Interviewer: Which surface does this antibody Fv cover on the Staphylococcus SprT-like protein? These are the sequences.

Target: MNNQELQKLTESIAMNDFNQPFQHRVFFNKRLRTTGGRYMLESHHIEINPKQYETYGKQALIDIIKHELCHYFLHIEGKGYQHKD

Starting Fv: VH: QVQLQQSGPGLVKPSQTLSLTCGISGDSISDILSAWNWLRQSPSRGLEWLGRTRYLLEVVNDYAVSMKSRITINPDTSRNQFSLQLNSVTPEDTAVYYCARRSNDPSSGKAIGMVVWGRGTLVTVSS VL: QSVLTQPPSASGTPGQRVTISCSGSSSNIGSRGVNWYQQVPGKPPKLLIYYNNKRPSGVSDRFSGSKSGTSASLAISGLQSEDEADYYCEAVDLSLHSRVFGGGTKLTVL

Predicted complex (target, then binder):
């Protein structure tokens, strides 16, 4: 899976599951070691750990994307970024 | 143009399984930017989303919480169609059933939502 | 008892502006985009407005949508007899993990 495919997948999940557009960038970052992904507050982009996809498969990737999209939408909506479930 | 063609029986006896099929022309059921939905509509309950199937690297099915115990939606890529099975029906399941394609394509100028609907199938649950 | 609440009916005369409300909660309209559907009797619903205020190609600019807090509104300006239909709002509900619809509003053109 390349970054273009990841972008398309993330945009589809955003529209379907959140009924909201993801308007920024998502890409794999090989330097991520322990985290599955992260949302970058300044740039509004999402980084995904490719090892999580390679090791735990497709369902894990989809779950990580949904998690990071939750942070993205909360931040864009001005509700703040908090590490709470 | 994308078109949806519904088929299946219009009369089902209580306690039996309601089974419907939705054929797709003009698009692939495996399109990552689409989701394939079943809905129903009755005077007493209005318009209800029942569930969907879609391809996100693999088949992903999601069902309304109220329906989870009785519902199955199956894609069939070889026939480019998807089915609804609703078990243990009662007269309260009498409704017009719709299949619908939801567009999740974020491209400029593209609508997002249930953009294509089947014509509907009235299913009556009665003895 | 719909999760999203709409008035059961609305009316107006040709040329007037009519609004249809949709009331929800923080778990749906308050946090997620709203779609609107038009249904002419005997036909399936048709997507009219998506993501709060956007129109699909082929939908007249007489139709507009808005959202504020946990409520959404559909406005129809220059009312015409063919606008006589049922109108439904729709949103994702995060608590129910489901798509939810309003109960529908029957619009009568007098």
């Amino acid at each position: 899976m390349n970054n273009q495919e990841l972008q398309k997948l993330t945009e589809s999940i955003a529209m379907n599951d959140f009924n909201q557009p993801f308007q920024h960038r998502v890409f794999f970052n090989k330097r991520l070691r322990t985290t599955g992904g992260r949302y970058m507050l300044e740039s509004h982009h999402i980084e995904i750990n490719p090892k999580q996809y390679e090791t735990y498969g497709k369902q894990a990737l989809i779950d990580i994307i949904k998690h990071e999209l939750c942070h993205y939408f909360l931040h864009i909506e001005g509700k703040g970024y908090q590490h709470k479930d | 143009q994308v078109q949806l063609q519904q088929s299946g029986p219009g009369l089902v006896k209580p306690s039996q399984t309601l089974s419907l099929t939705c054929g797709i022309s003009g698009d692939s059921i495996s399109d990552i930017l689409s989701a394939w939905n079943w809905l129903r509509q009755s005077p007493s309950r209005g318009l209800e989303w029942l569930g969907r199937t879609r391809y996100l690297l693999e088949v992903v099915n999601d069902y309304a919480v109220s329906m989870k115990s009785r519902i199955t939606i199956n894609p069939d890529t070889s026939r480019n169609q998807f089915s609804l099975q609703l078990n243990s029906v009662t007269p309260e399941d009498t409704a017009v059933y719709y299949c619908a394609r939801r567009s999740n394509d974020p491209s400029s100028g593209k609508a997002i939502g249930m953009v294509v609907w089947g014509r509907g199938t009235l299913v009556t649950v009665s003895s | 008892q719909s999760v999203l609440t709409q008035p059961p009916s609305a009316s107006g005369t040709p040329g007037q502006r009519v609004t249809i409300s949709c009331s929800g909660s923080s778990s749906n309209i308050g946090s997620r985009g709203v779609n609107w559907y038009q249904q002419v009797p005997g036909k399936p619903p048709k997507l009219l407005i998506y993501y709060n205020n956007k129109r699909p190609s082929g939908v007249s600019d007489r139709f507009s949508g808005s959202k504020s807090g946990t409520s959404a509104s559909l406005a129809i300006s220059g009312l015409q007899s063919e606008d006589e239909a049922d109108y439904y709002c729709e949103a994702v509900d995060l608590s129910l993990h489901s798509r939810v619809f309003g109960g529908g509003t029957k619009l009568t053109v007098l």

Designer: Mainly a helix near the N-terminus, the loop after it, and parts of neighbouring helices. All structures and binding outcomes here are computer predictions, not measurements. Numbering runs sequentially along each chain, without an antibody scheme.

Interviewer: Heavy-chain Leu56 rests against target Leu9, Ile13 and Ile62. Would I regret ordering L56T?

Designer: Probably; predicted binding gets worse. No reliable pose emerges, but threonine is likely too short and polar for that hydrophobic patch.

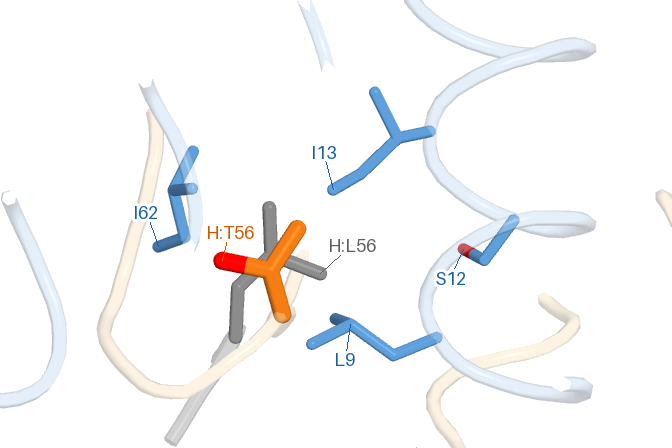
Heavy-chain L56T, with the old side chain gray, the new one orange, and target Leu9, Ser12, Ile13 and Ile62 blue. The close-ups each come from a single predicted structure, whose polar contacts are dashed; some don't hold up in repeat predictions, and the text doesn't count them.

Interviewer: Heavy-chain Val60 only grazes target Ile62. How does V60L affect complex formation?

Designer: It is predicted to be disfavoured. The variant's placement is uncertain, and so faint a contact doesn't explain the loss.

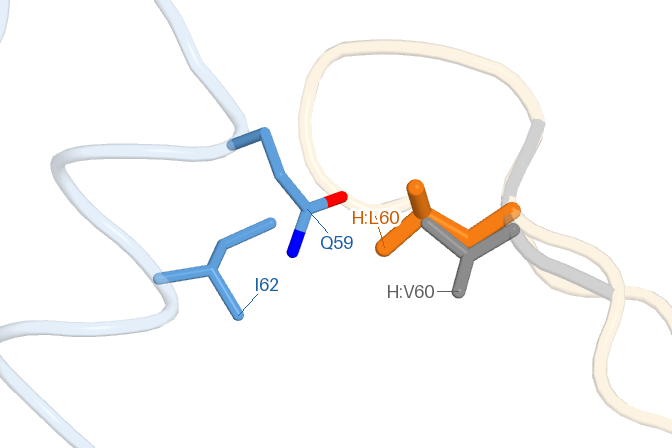
Heavy-chain V60L beside target Gln59 and Ile62.

Interviewer: Heavy-chain Pro106 lies against target Glu11 and Met15. Does P106D leave binding unchanged?

Designer: No, computed binding falls sharply, with no dependable pose. Aspartate may repel Glu11 and loosen a CDR-H3 loop that proline stiffens.

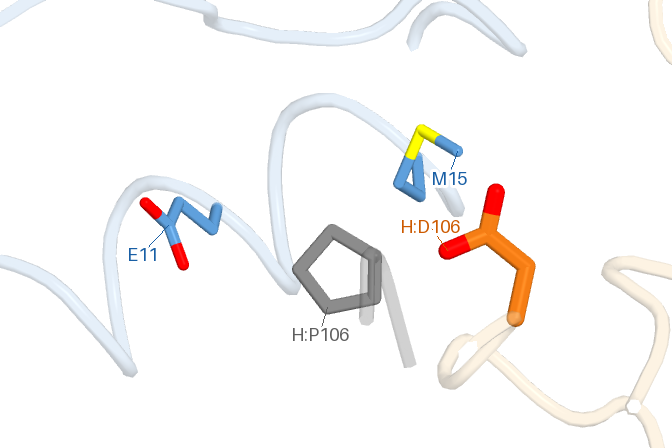
Heavy-chain P106D, laid onto the parent's pose, with target Glu11 and Met15.

Interviewer: Heavy-chain Arg52 forms a salt bridge with target Asp17. Is R52E an order I'd regret?

Designer: Probably; modelled binding is far worse. The geometry is unresolved, but reversing the charge presumably turns attraction into repulsion.

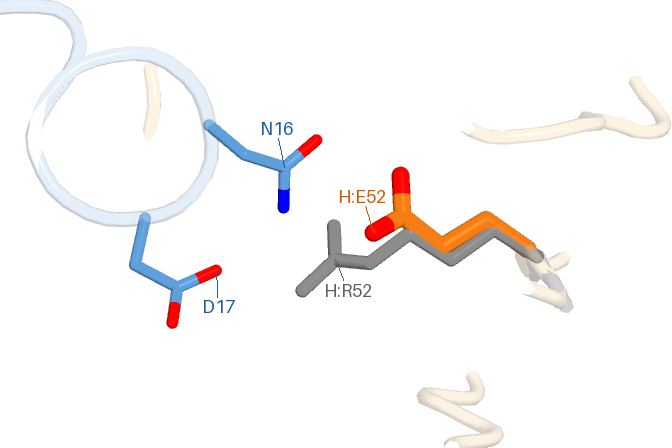
Heavy-chain R52E, laid onto the parent's pose, with target Asn16 and Asp17.

Interviewer: Heavy-chain Leu33, in CDR-H1, leans on target Lys8. What do you predict for L33S?

Designer: Complex formation is expected to be disfavoured. No clear pose results, though serine probably cannot cover the lysine's hydrocarbon stem as leucine does.

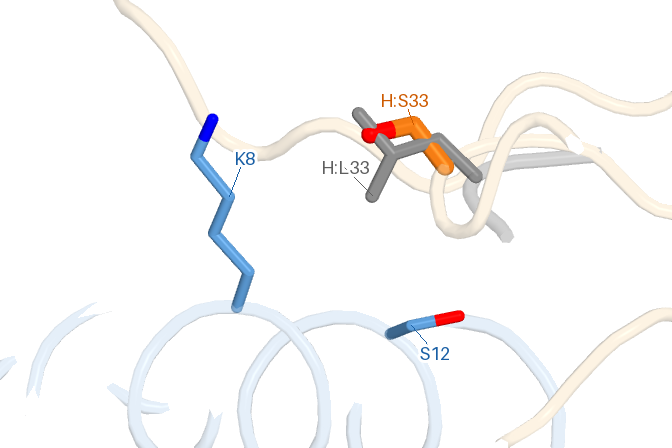
Heavy-chain L33S near target Lys8 and Ser12.

Interviewer: Light-chain Gly33 hydrogen-bonds through its backbone to target Asn19. Is binding the same with G33R?

Designer: No, predicted binding drops, and the new contacts are uncertain. A long side chain may crowd this close approach to the target's loop.

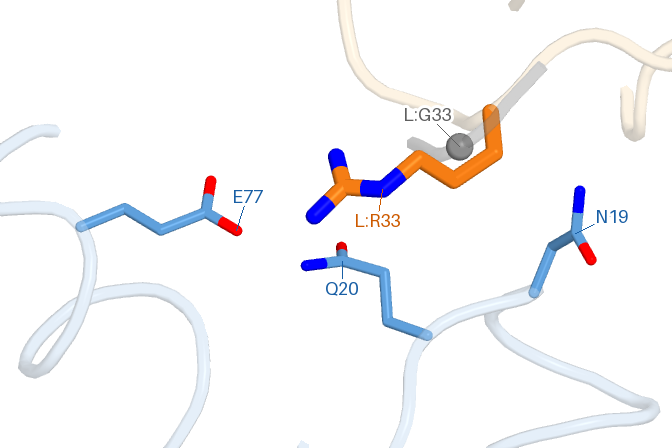
Light-chain G33R with target Asn19, Gln20 and Glu77.

Interviewer: Back at heavy-chain Val60, on the fringe of target Ile62, would I regret V60I?

Designer: Probably; computed binding weakens, without a settled pose. Both larger side chains do worse, which might reflect limited room within CDR-H2.

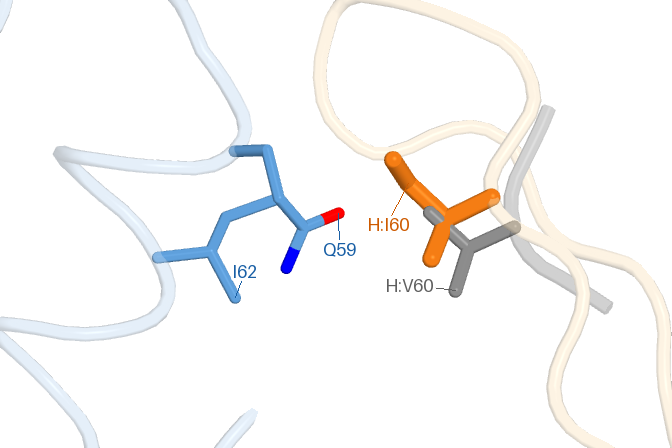
Heavy-chain V60I beside target Gln59 and Ile62.

Interviewer: Heavy-chain Glu58 sits against target Lys58. What does E58P do to complex formation?

Designer: It is predicted to become less favourable. I can't place this variant reliably, but proline removes a complementary charge and may distort the loop.

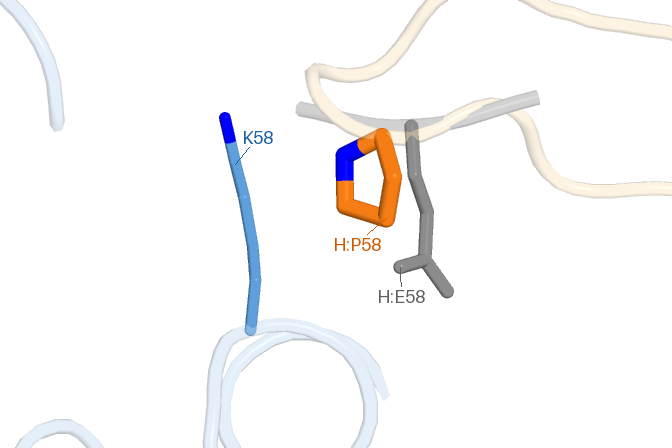
Heavy-chain E58P next to target Lys58.

Interviewer: Light-chain Val92 touches target Asp17. Does V92Y leave binding as it is?

Designer: No, modelled binding goes down. The arrangement is unclear; the ring is perhaps too bulky for this part of CDR-L3.

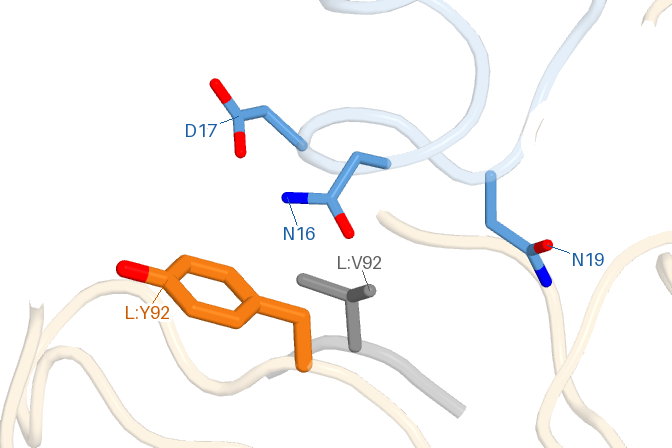
Light-chain V92Y with target Asn16, Asp17 and Asn19.

Interviewer: Heavy-chain Arg54 makes a salt bridge to target Asp17, near the target's similarly charged Lys66. Would I regret R54K?

Designer: Probably; predicted binding is much worse, with no trustworthy pose. Positive charge alone apparently isn't enough, so arginine's reach or shape may matter.

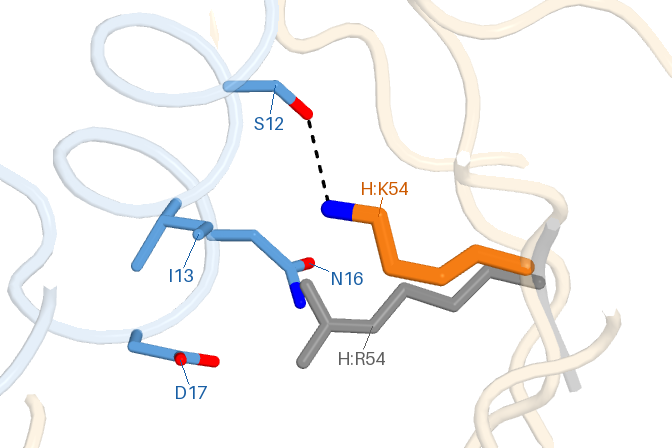
Heavy-chain R54K with target Ser12, Ile13, Asn16 and Asp17.

Interviewer: Heavy-chain Leu57 nestles among target Met1, Leu9 and Lys58, its backbone hydrogen-bonding to that lysine. Your prediction for L57R?

Designer: Complex formation is expected to be strongly disfavoured. The pose is doubtful, but arginine likely brings unwelcome charge into a greasy site beside a lysine.

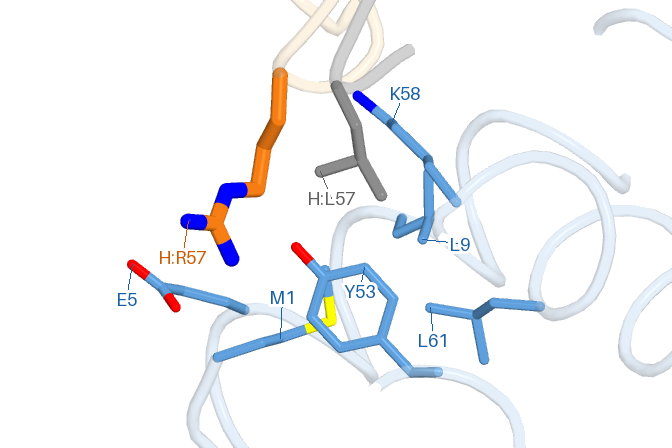
Heavy-chain L57R among target residues including Met1, Leu9 and Lys58.

Interviewer: Returning to heavy-chain Arg54 and its bridge to target Asp17, does R54Y leave binding unchanged?

Designer: Yes, predicted binding is about the same, so the parent sequence stays. Tyrosine lies against target Asn16. Heavy-chain Arg52 trades its own Asp17 bridge for packing on Asn16 and a hydrogen bond to that residue's backbone. Heavy-chain Leu57 gains target Ile62, while its hydrogen bond to target Lys58 goes, as does heavy-chain Glu58's packing there. The new contacts may offset the losses, with a flat ring offering something lysine cannot.

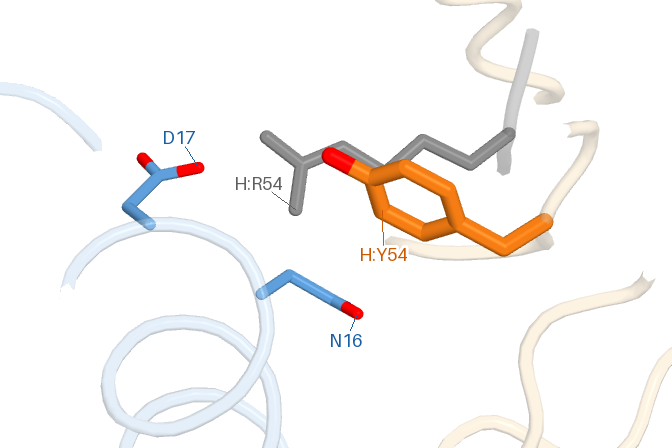
Heavy-chain R54Y beside target Asn16 and Asp17.

Interviewer: Would I regret heavy-chain L57D, replacing the leucine that meets target Met1, Leu9 and Lys58?

Designer: Probably; computed binding declines, and no firm pose emerges. With both charges faring worse, this site seems to prefer a hydrophobic side chain.

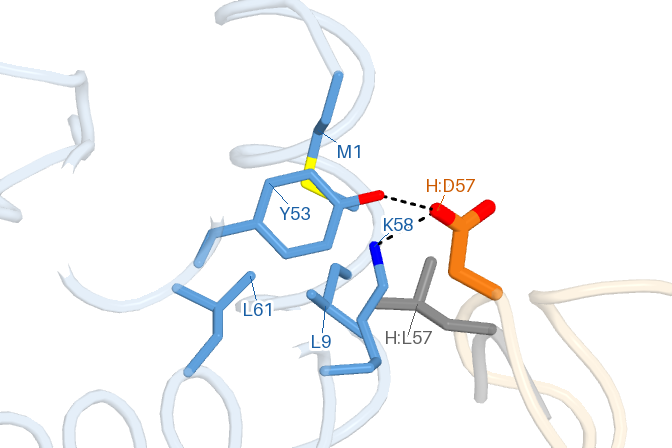
Heavy-chain L57D among target residues including Met1, Leu9 and Lys58.

Interviewer: Heavy-chain Arg102, in CDR-H3, hydrogen-bonds to the target's Met15 backbone and Asn19. How does R102K affect complex formation?

Designer: It is predicted to be strongly favoured, and this variant becomes the parent sequence. Lysine keeps both bonds and also packs against Met15. Heavy-chain Ile112 reaches target Gln20 and Pro21, and light-chain Arg32 bonds to the target's Asp17 backbone. Heavy-chain Arg54 is no longer close to target Lys66, though heavy-chain Leu56 loses target Ile13 and heavy-chain Asn104 loses a hydrogen bond to target Asn16. The slimmer side chain may let the antibody settle closer to the target's loop.

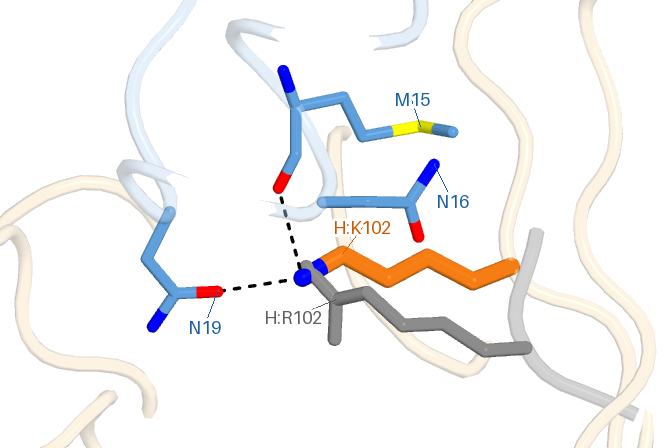
Heavy-chain R102K with target Met15, Asn16 and Asn19.

Interviewer: In this parent sequence, light-chain Glu90 hydrogen-bonds to target Asn19. Is binding unaffected by E90D?

Designer: No, modelled binding falls steeply, leaving no convincing pose. Aspartate is one carbon shorter and may not reach Asn19.

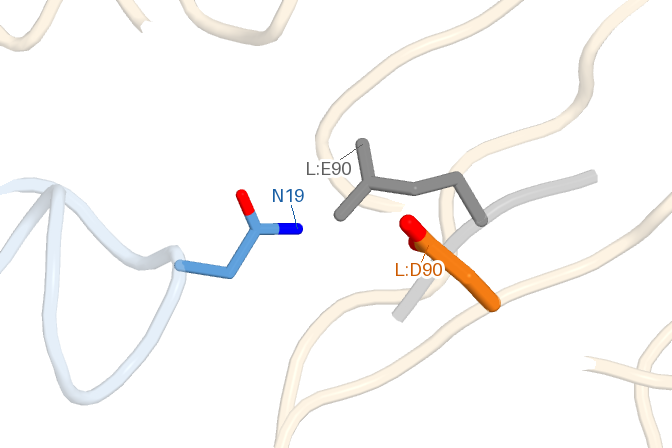
Light-chain E90D near target Asn19.

Interviewer: Light-chain Arg99 hydrogen-bonds to the target's Asn16 backbone and Asn19. Is R99Y a mutation I'd regret?

Designer: No, it improves predicted binding and is carried forward. Tyrosine bonds to both the backbone and side chain of Asn16. The Asn19 bond goes, as does light-chain Arg32's bond to target Asp17, but the double hold on Asn16 plausibly outweighs them.

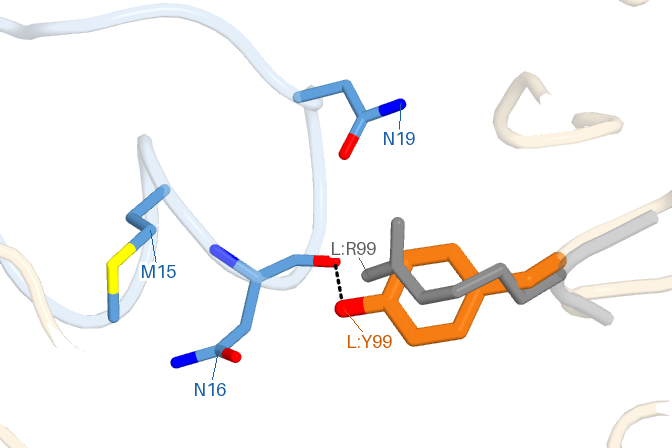
Light-chain R99Y with target Met15, Asn16 and Asn19.

Interviewer: Which design comes out best overall?

Designer: The one carrying heavy-chain R102K and light-chain R99Y, predicted to bind far better than the start, with a confidently modelled interface.

Its sequence is: VH: QVQLQQSGPGLVKPSQTLSLTCGISGDSISDILSAWNWLRQSPSRGLEWLGRTRYLLEVVNDYAVSMKSRITINPDTSRNQFSLQLNSVTPEDTAVYYCARKSNDPSSGKAIGMVVWGRGTLVTVSS VL: QSVLTQPPSASGTPGQRVTISCSGSSSNIGSRGVNWYQQVPGKPPKLLIYYNNKRPSGVSDRFSGSKSGTSASLAISGLQSEDEADYYCEAVDLSLHSYVFGGGTKLTVL

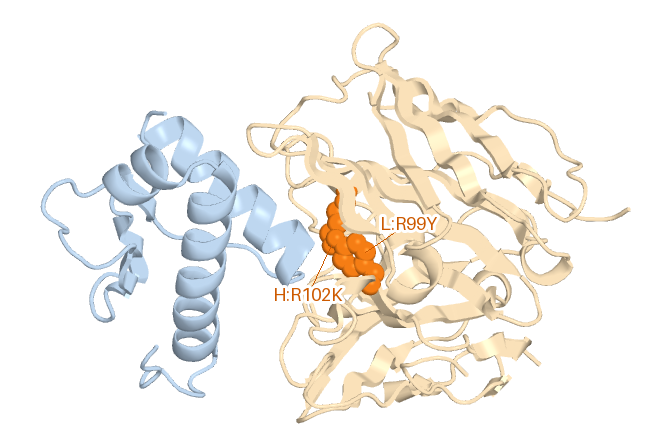
The final complex, target pale blue and binder pale orange, with heavy-chain R102K and light-chain R99Y as orange spheres.

Interviewer: What does this target want from a binder?

Designer: The predictions favour precise hydrogen bonding along the target's Met15 to Asn19 stretch, from heavy-chain Lys102 and light-chain Glu90 and Tyr99, with light-chain Gly33 and Val92 kept small. Target Asp17 pairs with heavy-chain Arg52 and Arg54, although tyrosine can replace the latter in the starting design.

They also favour hydrophobic cover around target Lys8, Leu9 and Ile62, from heavy-chain Leu33, Leu56 and Leu57. Heavy-chain Pro106 is preferred to aspartate, though its contacts don't persist in the final model.

They argue against polar or charged replacements for those leucines, charge reversal facing Asp17, proline at heavy-chain 58 and extra bulk at heavy-chain 60. Conservative swaps need individual judgement: arginine to lysine is a large predicted gain at heavy-chain 102 and a large loss at heavy-chain 54.